# Reading a minibinder's interface with an arginine repressor

The target is the arginine repressor from the Terrabacteria group.

Target sequence: MAGRSAGRTPPRDAGRSDREHRIREIIARHPVGTQEELAATLRRQGLAVTQATVSRDIKRLGLVKAPSGDGRPRYVLPERPSPVDVLRRLRLAIDEYVLSIDAGEDLVVIHTLTGCANAVAEAVDAMAWEDVVGTVAGDNTILVVPRRRAARARVLGRLRALIEGGLGDHRR

Starting binder sequence: MVVEAQFEDGVYYLWVYKDEDAEEPLYVYEADAPPDITEEILVIQMIFELNDEGADDEEAKAIARVFEKLARKIEAANQ

Predicted complex (target, then binder):
């Protein structure tokens, strides 16, 4: 969908730090309501970006659409940790509090230390996985609701990867 | 599949091409690598992001294995 990359060499983005700075400036000063508008503005500033890169930036920065004075939603930057930090926090919560992760026919079930389910469920919710509709936490048990049957397997796999590492078991 | 990686200003960049003849990447991935982040966290996050982009588990893990090797070389060069 975005324009072609030149040749076989990786497309050269400006440094991520610079691109993030420019995105923050753009949304602070201009009503930008679509990813296409943001990408076009970045390109006018001389950054070689694709829509896929901008989509990732929006997700990573945690940009959300909010109403504006003219009634047209625009991107704003809420106070949110980065995706890497969210993943780190979930990994720590699992490592510290989770006793087991299992699945029934329709749900993923996480068992935790007594009194710790809410903290773990909050960390799972913070990941904002599309495959997860939501969670319900008791005192020591969490029900994770997958969006559909195929999503259950993916959610279970992601949670287990956080315990076991992401690349399968080449560590014996 | 052909994987290109670059590290700049604390960020890993990854481009995945179907083959050497492909003009556009199948997947593009970028990840923060602050000094205290572990390679394992980066790899797990990459797999999740690639799955979100449409890669199946086998494809995402294959890409992540290549990334892991490249990341180790980059870390060694920066010591």
């Amino acid at each position: 969908m975005a324009g072609r990359s030149a040749g076989r060499t990786p497309p050269r983005d400006a440094g991520r730090s610079d691109r993030e700075h420019r995105i923050r400036e753009i949304i602070a000063r201009h009503p930008v309501g679509t990813q296409e508008e943001l990408a076009a503005t970045l390109r006018r500033q001389g950054l070689a970006v694709t829509q896929a890169t901008v989509s990732r930036d929006i997700k990573r920065l945690g940009l959300v659409k909010a109403p504006s004075g003219d009634g047209r939603p625009r991107y704003v930057l809420p106070e949110r940790p980065s995706p890497v930090d969210v993943l780190r926090r979930l990994r720590l919560a699992i490592d510290e509090y989770v006793l087991s992760i299992d699945a029934g026919e329709d749900l993923v079930v996480i068992h935790t230390l007594t009194g710790c389910a809410n903290a773990v469920a909050e960390a799972v919710d913070a990941m904002a996985w599309e495959d997860v509709v939501g969670t319900v936490a008791g005192d020591n048990t969490i029900l994770v609701v997958p969006r559909r049957r195929a999503a259950r397997a993916r959610v279970l796999g992601r949670l287990r990867a956080l315990i076991e590492g992401g690349l399968g078991d080449h560590r014996r | 599949m052909v994987v290109e990686a670059q590290f700049e200003d604390g960020v890993y960049y990854l481009w995945v091409y179907k083959d050497e003849d492909a003009e556009e990447p199948l997947y593009v991935y970028e990840a923060d690598a602050p000094p205290d982040i572990t390679e394992e966290i980066l790899v797990i996050q990459m797999i999740f992001e690639l799955n979100d982009e449409g890669a199946d588990d086998e494809e995402a893990k294959a890409i992540a294995r290549v990334f892991e090797k490249l990341a180790r070389k980059i870390e060694a060069a920066n010591q």

All structures and outcomes here are predicted by computation, and none is measured in an experiment.

## The second helix and the loops

What does D57Y, in the binder's second helix, do to the starting design?

Prediction: The mutation is predicted to impair binding. The aspartate has no consistent partner on the target, and the tyrosine mutant cannot be placed reliably, so contacts do not explain the result. The starting design stays.

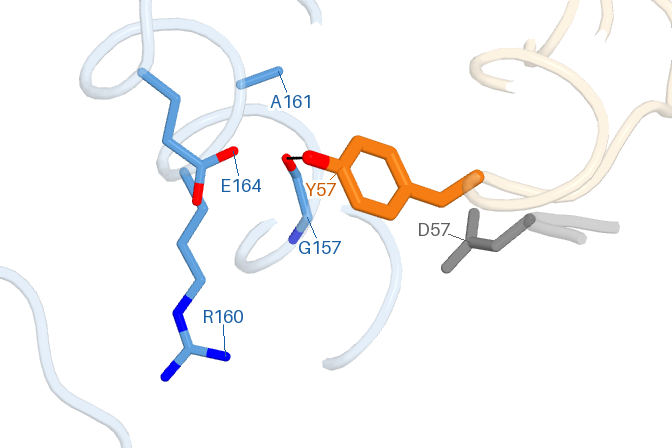
D57Y is shown near target G157, R160, A161 and E164, with the old side chain gray, the new one orange and target residues blue. Only one of the repeated predictions is pictured each time, with dashes for its possible hydrogen bonds; the text goes by what most predictions agree on, which may be fewer bonds.

How does the binder take E23W+E24S+K61W, two mutations in a loop and one in the second helix?

Prediction: This mutant is inferior by the score. Originally both glutamates graze target R4, and the lysine grazes target G166 and L167. With three charges removed and two bulky rings added, no dependable complex emerges, and the cause remains open.

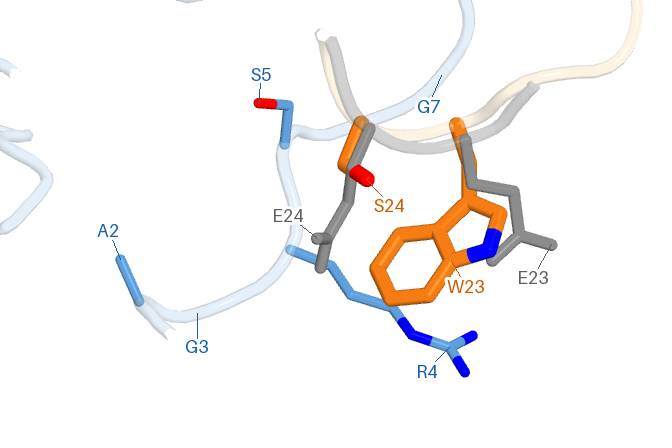
E23W and E24S are overlaid on the earlier pose, near target G3, R4 and S5.

What about E30Y+D36W+E53K, spread over the third strand, a loop and the first helix?

Prediction: The combination is expected to reduce affinity. It removes a like-charge pairing between binder E30 and target D13, but also the acids that form salt bridges with target R88 and R56. Losing those attractions may outweigh the relief, although the mutant's placement is too uncertain to tell.

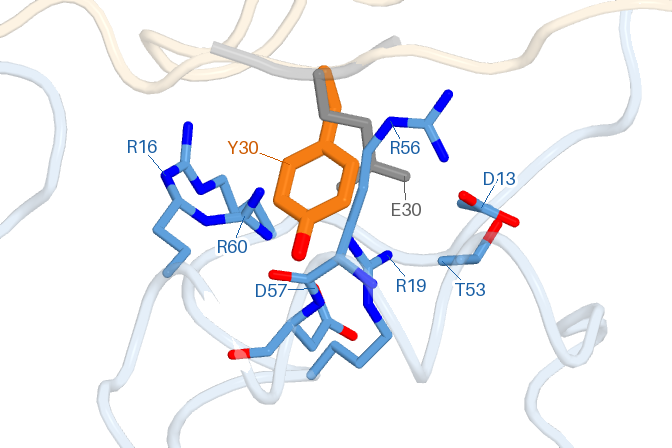
E30Y is overlaid on the earlier pose, among target residues including D13, R16, R19 and R56.

## The helical face

Still working from the starting design, what follows from V43I+N51I+D57Y, across both helices?

Prediction: The mutant is far superior by the score and becomes the best design so far. Binder I43 rests on target L167, as the valine did. Where binder N51 only brushed target R158, I51 lies against R154, G157 and R158. Binder Y57 covers target G157, R160 and A161 and hydrogen-bonds to E164. The binder also shifts, gaining a salt bridge from its E49 to target R60 and trading D36 for E39 as the partner of target R88.

Glycine, alanine and the carbon stems of arginines offer a surface that plausibly suits nonpolar side chains. Yet D57Y alone is predicted to be harmful, so its effect seems to depend on its companions. All three mutations carry forward.

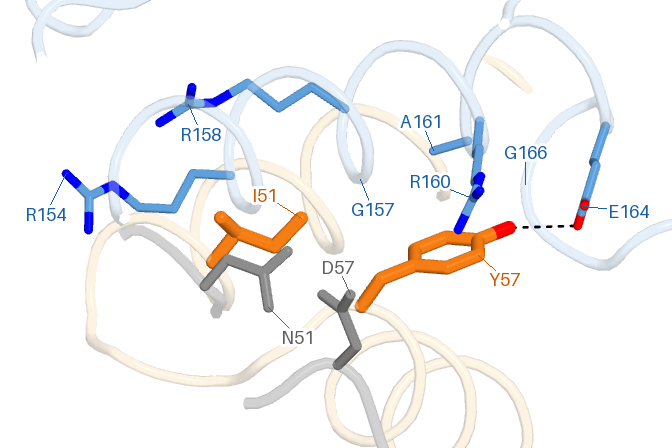
D57Y and N51I appear with target R154, G157, R158, R160, A161 and E164.

What happens when E68R reverses a charge in the second helix?

Prediction: The reversal is predicted to improve binding, and it joins the best design so far. Both side chains lean on target L167, but arginine adds a salt bridge to target D169, which probably favors a positive neighbor. Elsewhere, binder D36 takes back the bridge to target R88 from binder E39.

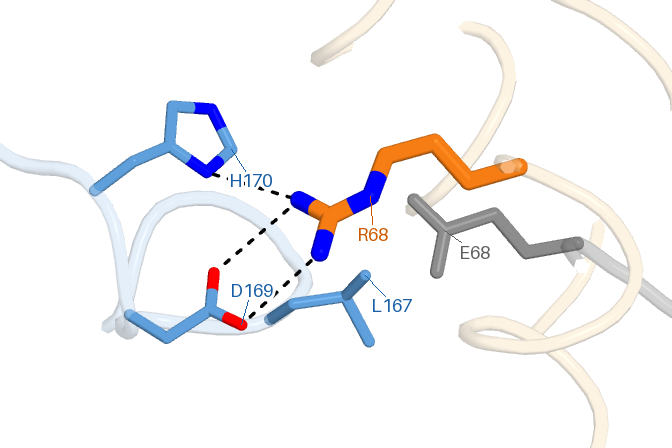
E68R is shown beside target L167, D169 and H170.

Where does Q6M+E53I+R68G lead, altering the first strand and both helices?

Prediction: Together these mutations are predicted to be harmful. Binder M6, like the glutamine, hardly reaches the target. Isoleucine cannot keep the salt bridge to target R56, and glycine gives up both target L167 and D169. The pose moves and further bridges open, so lost charge pairing is a likely cause.

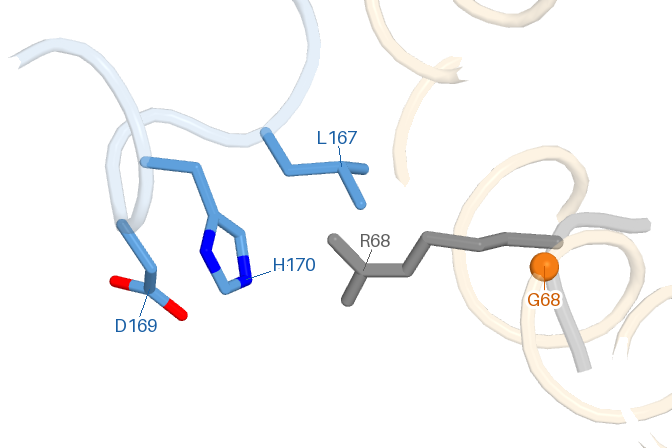
R68G is shown with target L167, D169 and H170.

How much does D52T, on its own in the first helix, matter?

Prediction: It is expected to reduce affinity sharply. Binder D52 bridges target K59 and R158, despite lying near the acidic target D131. Threonine manages only a hydrogen bond to R158, and the neighboring bridge from binder E53 to target R56 also disappears. This basic patch appears to need a full negative charge.

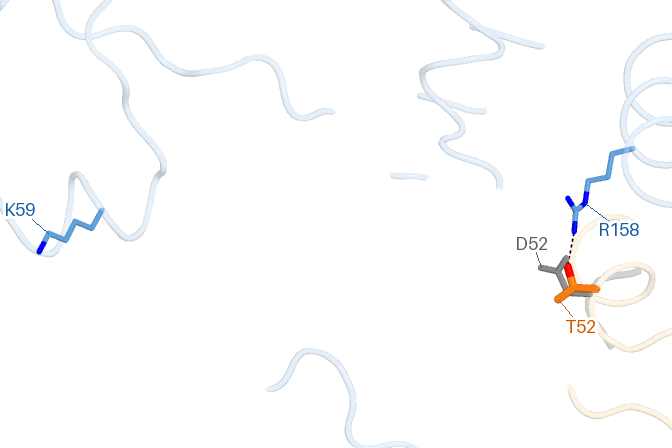
D52T appears with target K59 and R158.

## The strands and the central contact

What comes of Q6E+V28S+D36E, in two strands and a loop?

Prediction: The set is predicted to be harmless, with no clear benefit, and is not kept. Binder E6 turns a glancing contact with target R12 into a salt bridge, while E36 loses the aspartate's bridge to target R88. Position 28 has no regular partner either way. The pose shifts, and binder E53 and R65 lose their bridges too, so gains and losses may cancel.

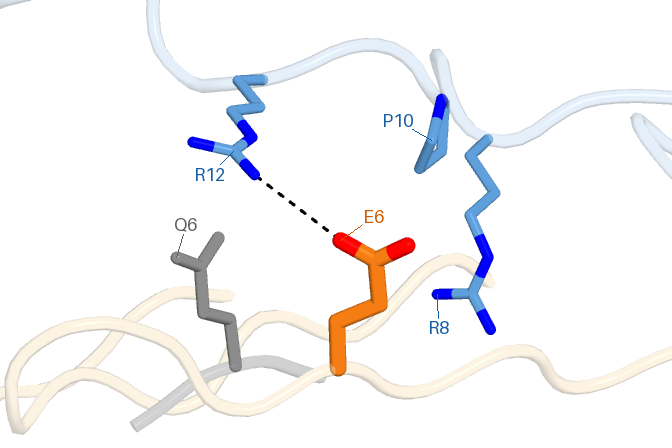
Q6E is shown near target R8, P10 and R12.

How does E20R+F48P+D52Y fare, with one mutation in a loop and two in the first helix?

Prediction: It is far inferior by the score, and no trustworthy arrangement is found. Binder E20 only skims target R8, but binder F48 nestles among target L87, W129, R158 and L162. Proline removes that ring and tends to disrupt helices, while tyrosine removes the charge at position 52. Either could account for much of the drop.

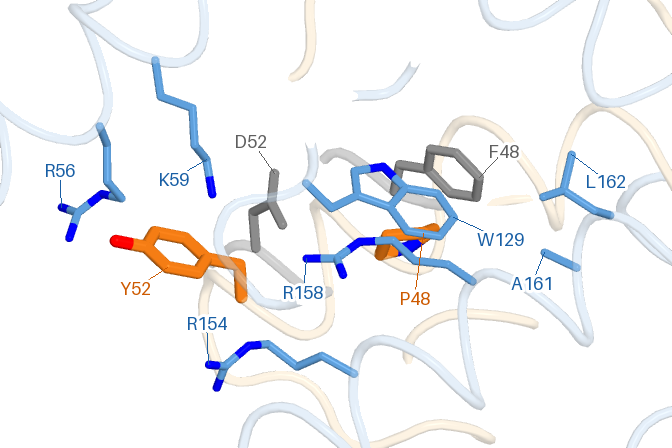
F48P and D52Y are superimposed on the earlier pose, near target K59, W129, R158 and L162.

And I44M+Q45L+R65Y, all within the helices?

Prediction: These are predicted to impair binding severely. Binder M44 keeps most of the isoleucine's neighbors but loses target L87, which binder L45 now presses against. Binder Y65 stays on target L167 without the arginine's bridge to D169. Binder E40 and I41 also lose their packing against target R91, suggesting damage spread across the face.

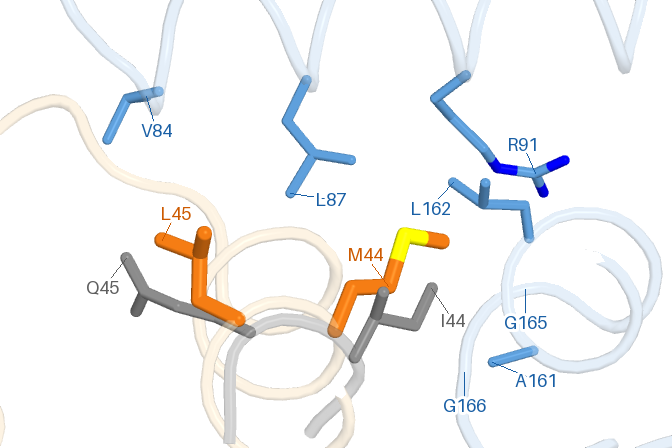
I44M and Q45L appear among target L87, R91, L162, G165 and G166.

What is the effect of E8K+I47Y+Y57K, in the first strand and the two helices?

Prediction: Affinity is expected to fall steeply. The mutant has no reliable placement, so only the old contacts offer clues. Binder E8 pairs with target R12, I47 fits against target A161 and G166, and Y57 lies beside target R160. The lysines may be repelled by those arginines, and a ring at position 47 may crowd the target's backbone.

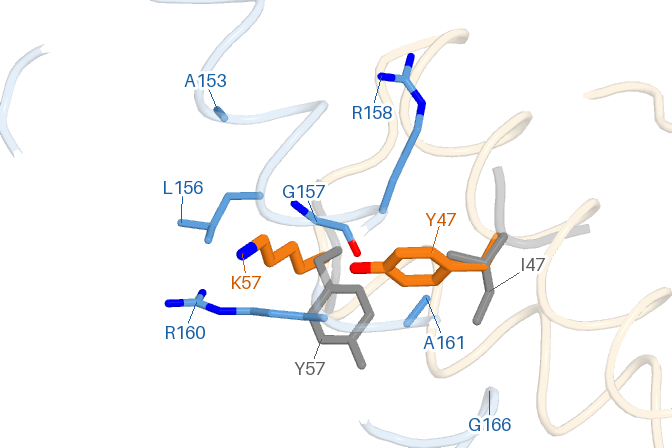
Y57K and I47Y are superimposed on the earlier pose, near target G157, R160, A161 and G166.

What should we expect from E4H+A64L+R65P, in the first strand and second helix?

Prediction: The trio is predicted to be very harmful. Binder E4 and A64 make only faint contacts, whereas R65 engages target L167 and D169. None of the replacements holds on to the target, and binder I43, I44 and I47 lose contacts with target G166 or L167. Proline may distort the second helix, though its effect is not isolated.

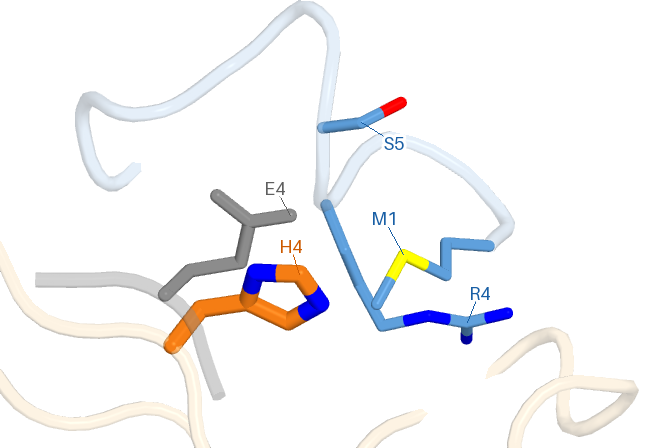
E4H is shown near target M1, R4 and S5, with the old binder overlaid on the new pose.

How does Q6D+Y29L+I51Y, in two strands and the first helix, compare with the best design so far?

Prediction: It is inferior by the score. Binder D6 gains a salt bridge to target R12, and position 29 remains without a stable contact. Binder Y51 keeps target G157 and R158 but loses R154, while binder Y57 slips off target A161. The larger ring may fit this surface less well than isoleucine.

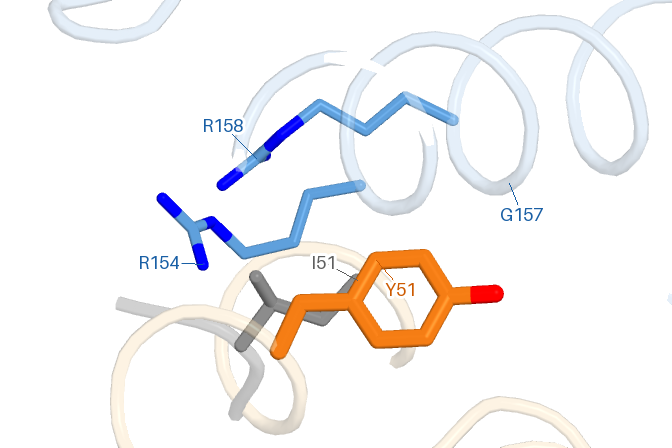
I51Y appears beside target R154, G157 and R158.

## The first helix and the neighboring sheet

Does I41L, exchanging one isomer for another in the first helix, make a difference?

Prediction: It is expected to enhance affinity, and this mutant becomes the best design so far. Leucine touches the same target residues, L87, R88 and R91, so local contacts do not explain the gain. Its different branching may adjust how the binder sits: binder Y27 now meets target R56, and binder Q45 hydrogen-bonds to target R16. Binder D36, however, leaves target R88 and approaches the like-charged target E20.

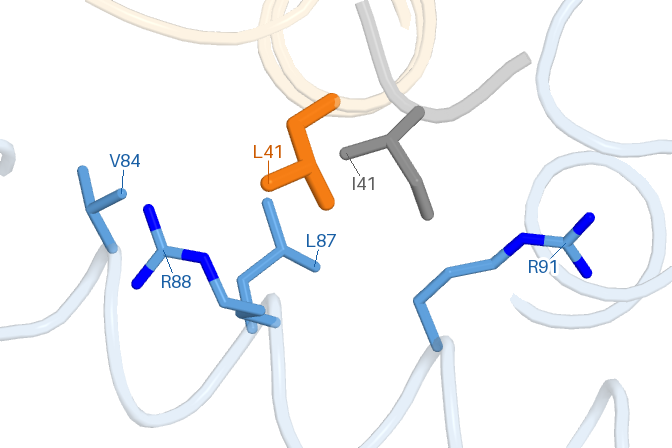
I41L is shown with target V84, L87, R88 and R91.

From there, what does L41Y+E53Q+A64M do in the helices?

Prediction: The mutant is far inferior by the score. Binder Y41 retains the leucine's neighbors, and M64, like the alanine, scarcely meets target L167. Neutral Q53 loses the bridge to target R56, and binder E40 no longer lies against target R91. Extra bulk at position 41 and lost charge at 53 could both contribute.

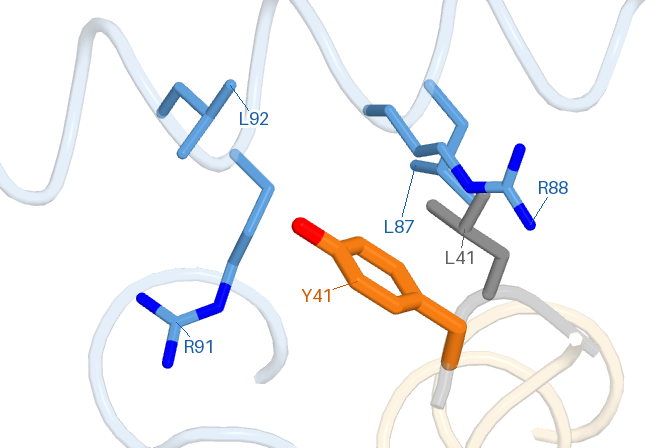
L41Y appears among target L87, R88, R91 and L92.

What if the only mutation is L41S?

Prediction: Serine is predicted to impair binding greatly. It makes a hydrogen bond to target R91 but surrenders the leucine's packing against target L87, R88 and R91. The contacts gained by binder Y27 and Q45 also vanish. A small polar group seems a poor substitute for nonpolar surface here.

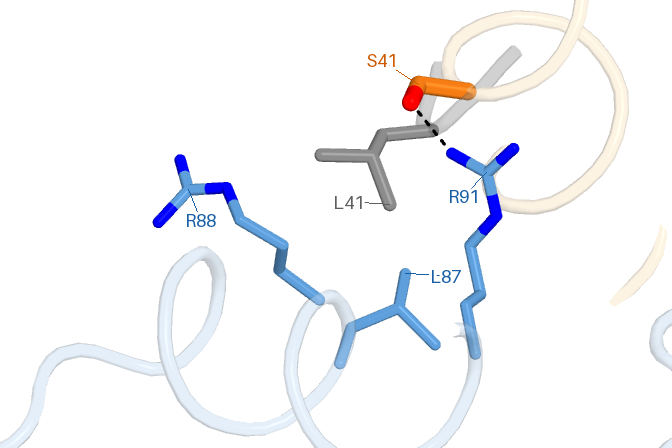
L41S is shown beside target L87, R88 and R91.

How does the design respond to W15D in the second strand?

Prediction: This mutation is predicted to be harmful. The tryptophan rests on target P10, a common pairing of aromatic ring and proline, while aspartate finds no lasting partner. The binder shifts, regaining its bridge to target R88 but losing one from its E30 to target R19. The ring probably helps anchor the target's loop.

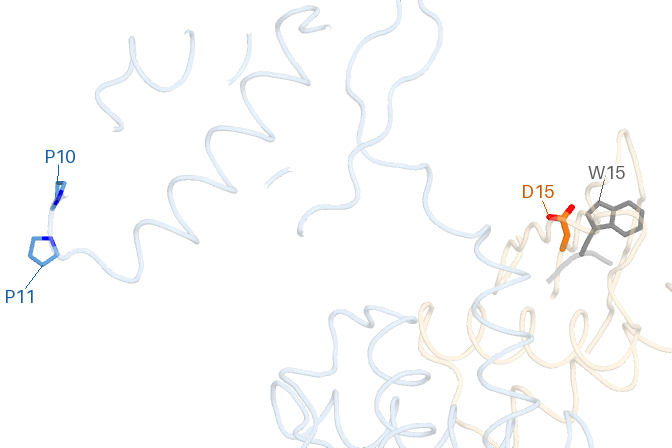
W15D appears next to target P10 and P11.

What does E53Y do in the first helix?

Prediction: It is expected to reduce affinity and is not kept. The glutamate bridges target R56, whereas tyrosine makes no persistent contact. As the pose changes, binder Y27 also leaves R56, and binder E30 parts from target R19. An acid seems to suit this position, although Q6E+V28S+D36E loses the same bridge at no net cost, so the wider rearrangement may matter too.

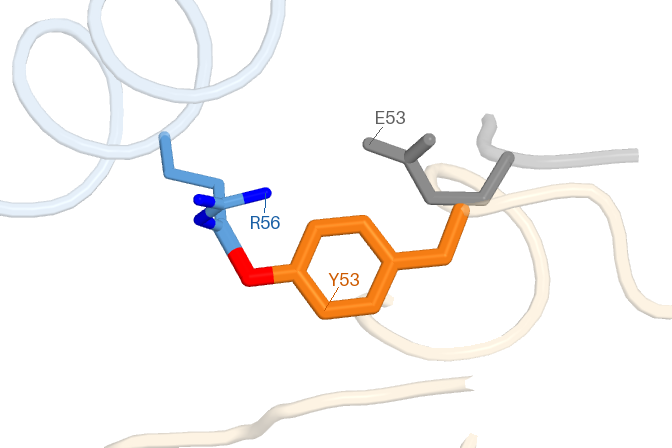
E53Y is shown with target R56.

## The interface as a whole

The best design overall carries I41L+V43I+N51I+D57Y+E68R. It is far superior to the start by the score, and its interface is predicted with confidence.

Final binder sequence: MVVEAQFEDGVYYLWVYKDEDAEEPLYVYEADAPPDITEELLIIQMIFELIDEGADYEEAKAIARVFRKLARKIEAANQ

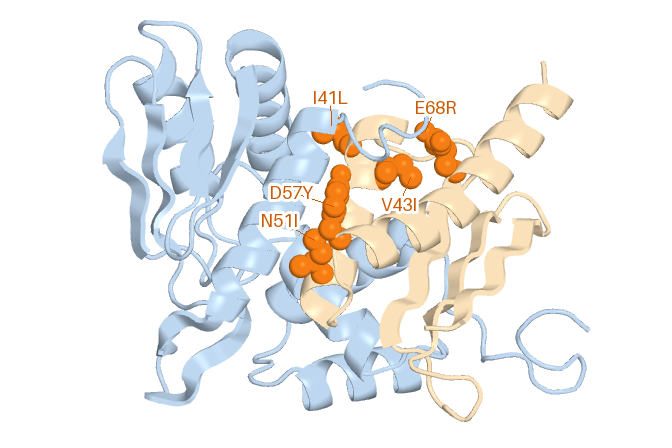
The final complex shows the target in pale blue and the binder in pale orange, with side chains that differ from the start as orange spheres.

The predictions favor a first helix with a nonpolar face. Binder L41, I44 and F48 gather around target L87, while binder I43, I47 and I51 follow the target from R154 to L167. Position 41 has the most direct evidence, with leucine preferred to isoleucine and strongly preferred to serine. In the second helix, binder Y57 extends this face and hydrogen-bonds to target E164, but it is favored only in the company of I43 and I51.

Around that core, the predictions favor complementary charges: acids at binder positions 52 and 53 facing target K59, R158 and R56, and arginines at binder position 68, and probably 65, facing target D169. On the sheet, they favor keeping the aromatic W15 against target P10.

They weigh against neutralizing those acids or replacing binder L41 or W15 with small polar residues. Helical prolines and tyrosines at binder positions 41, 47 and 51 also look best avoided, though each is seen only alongside other mutations.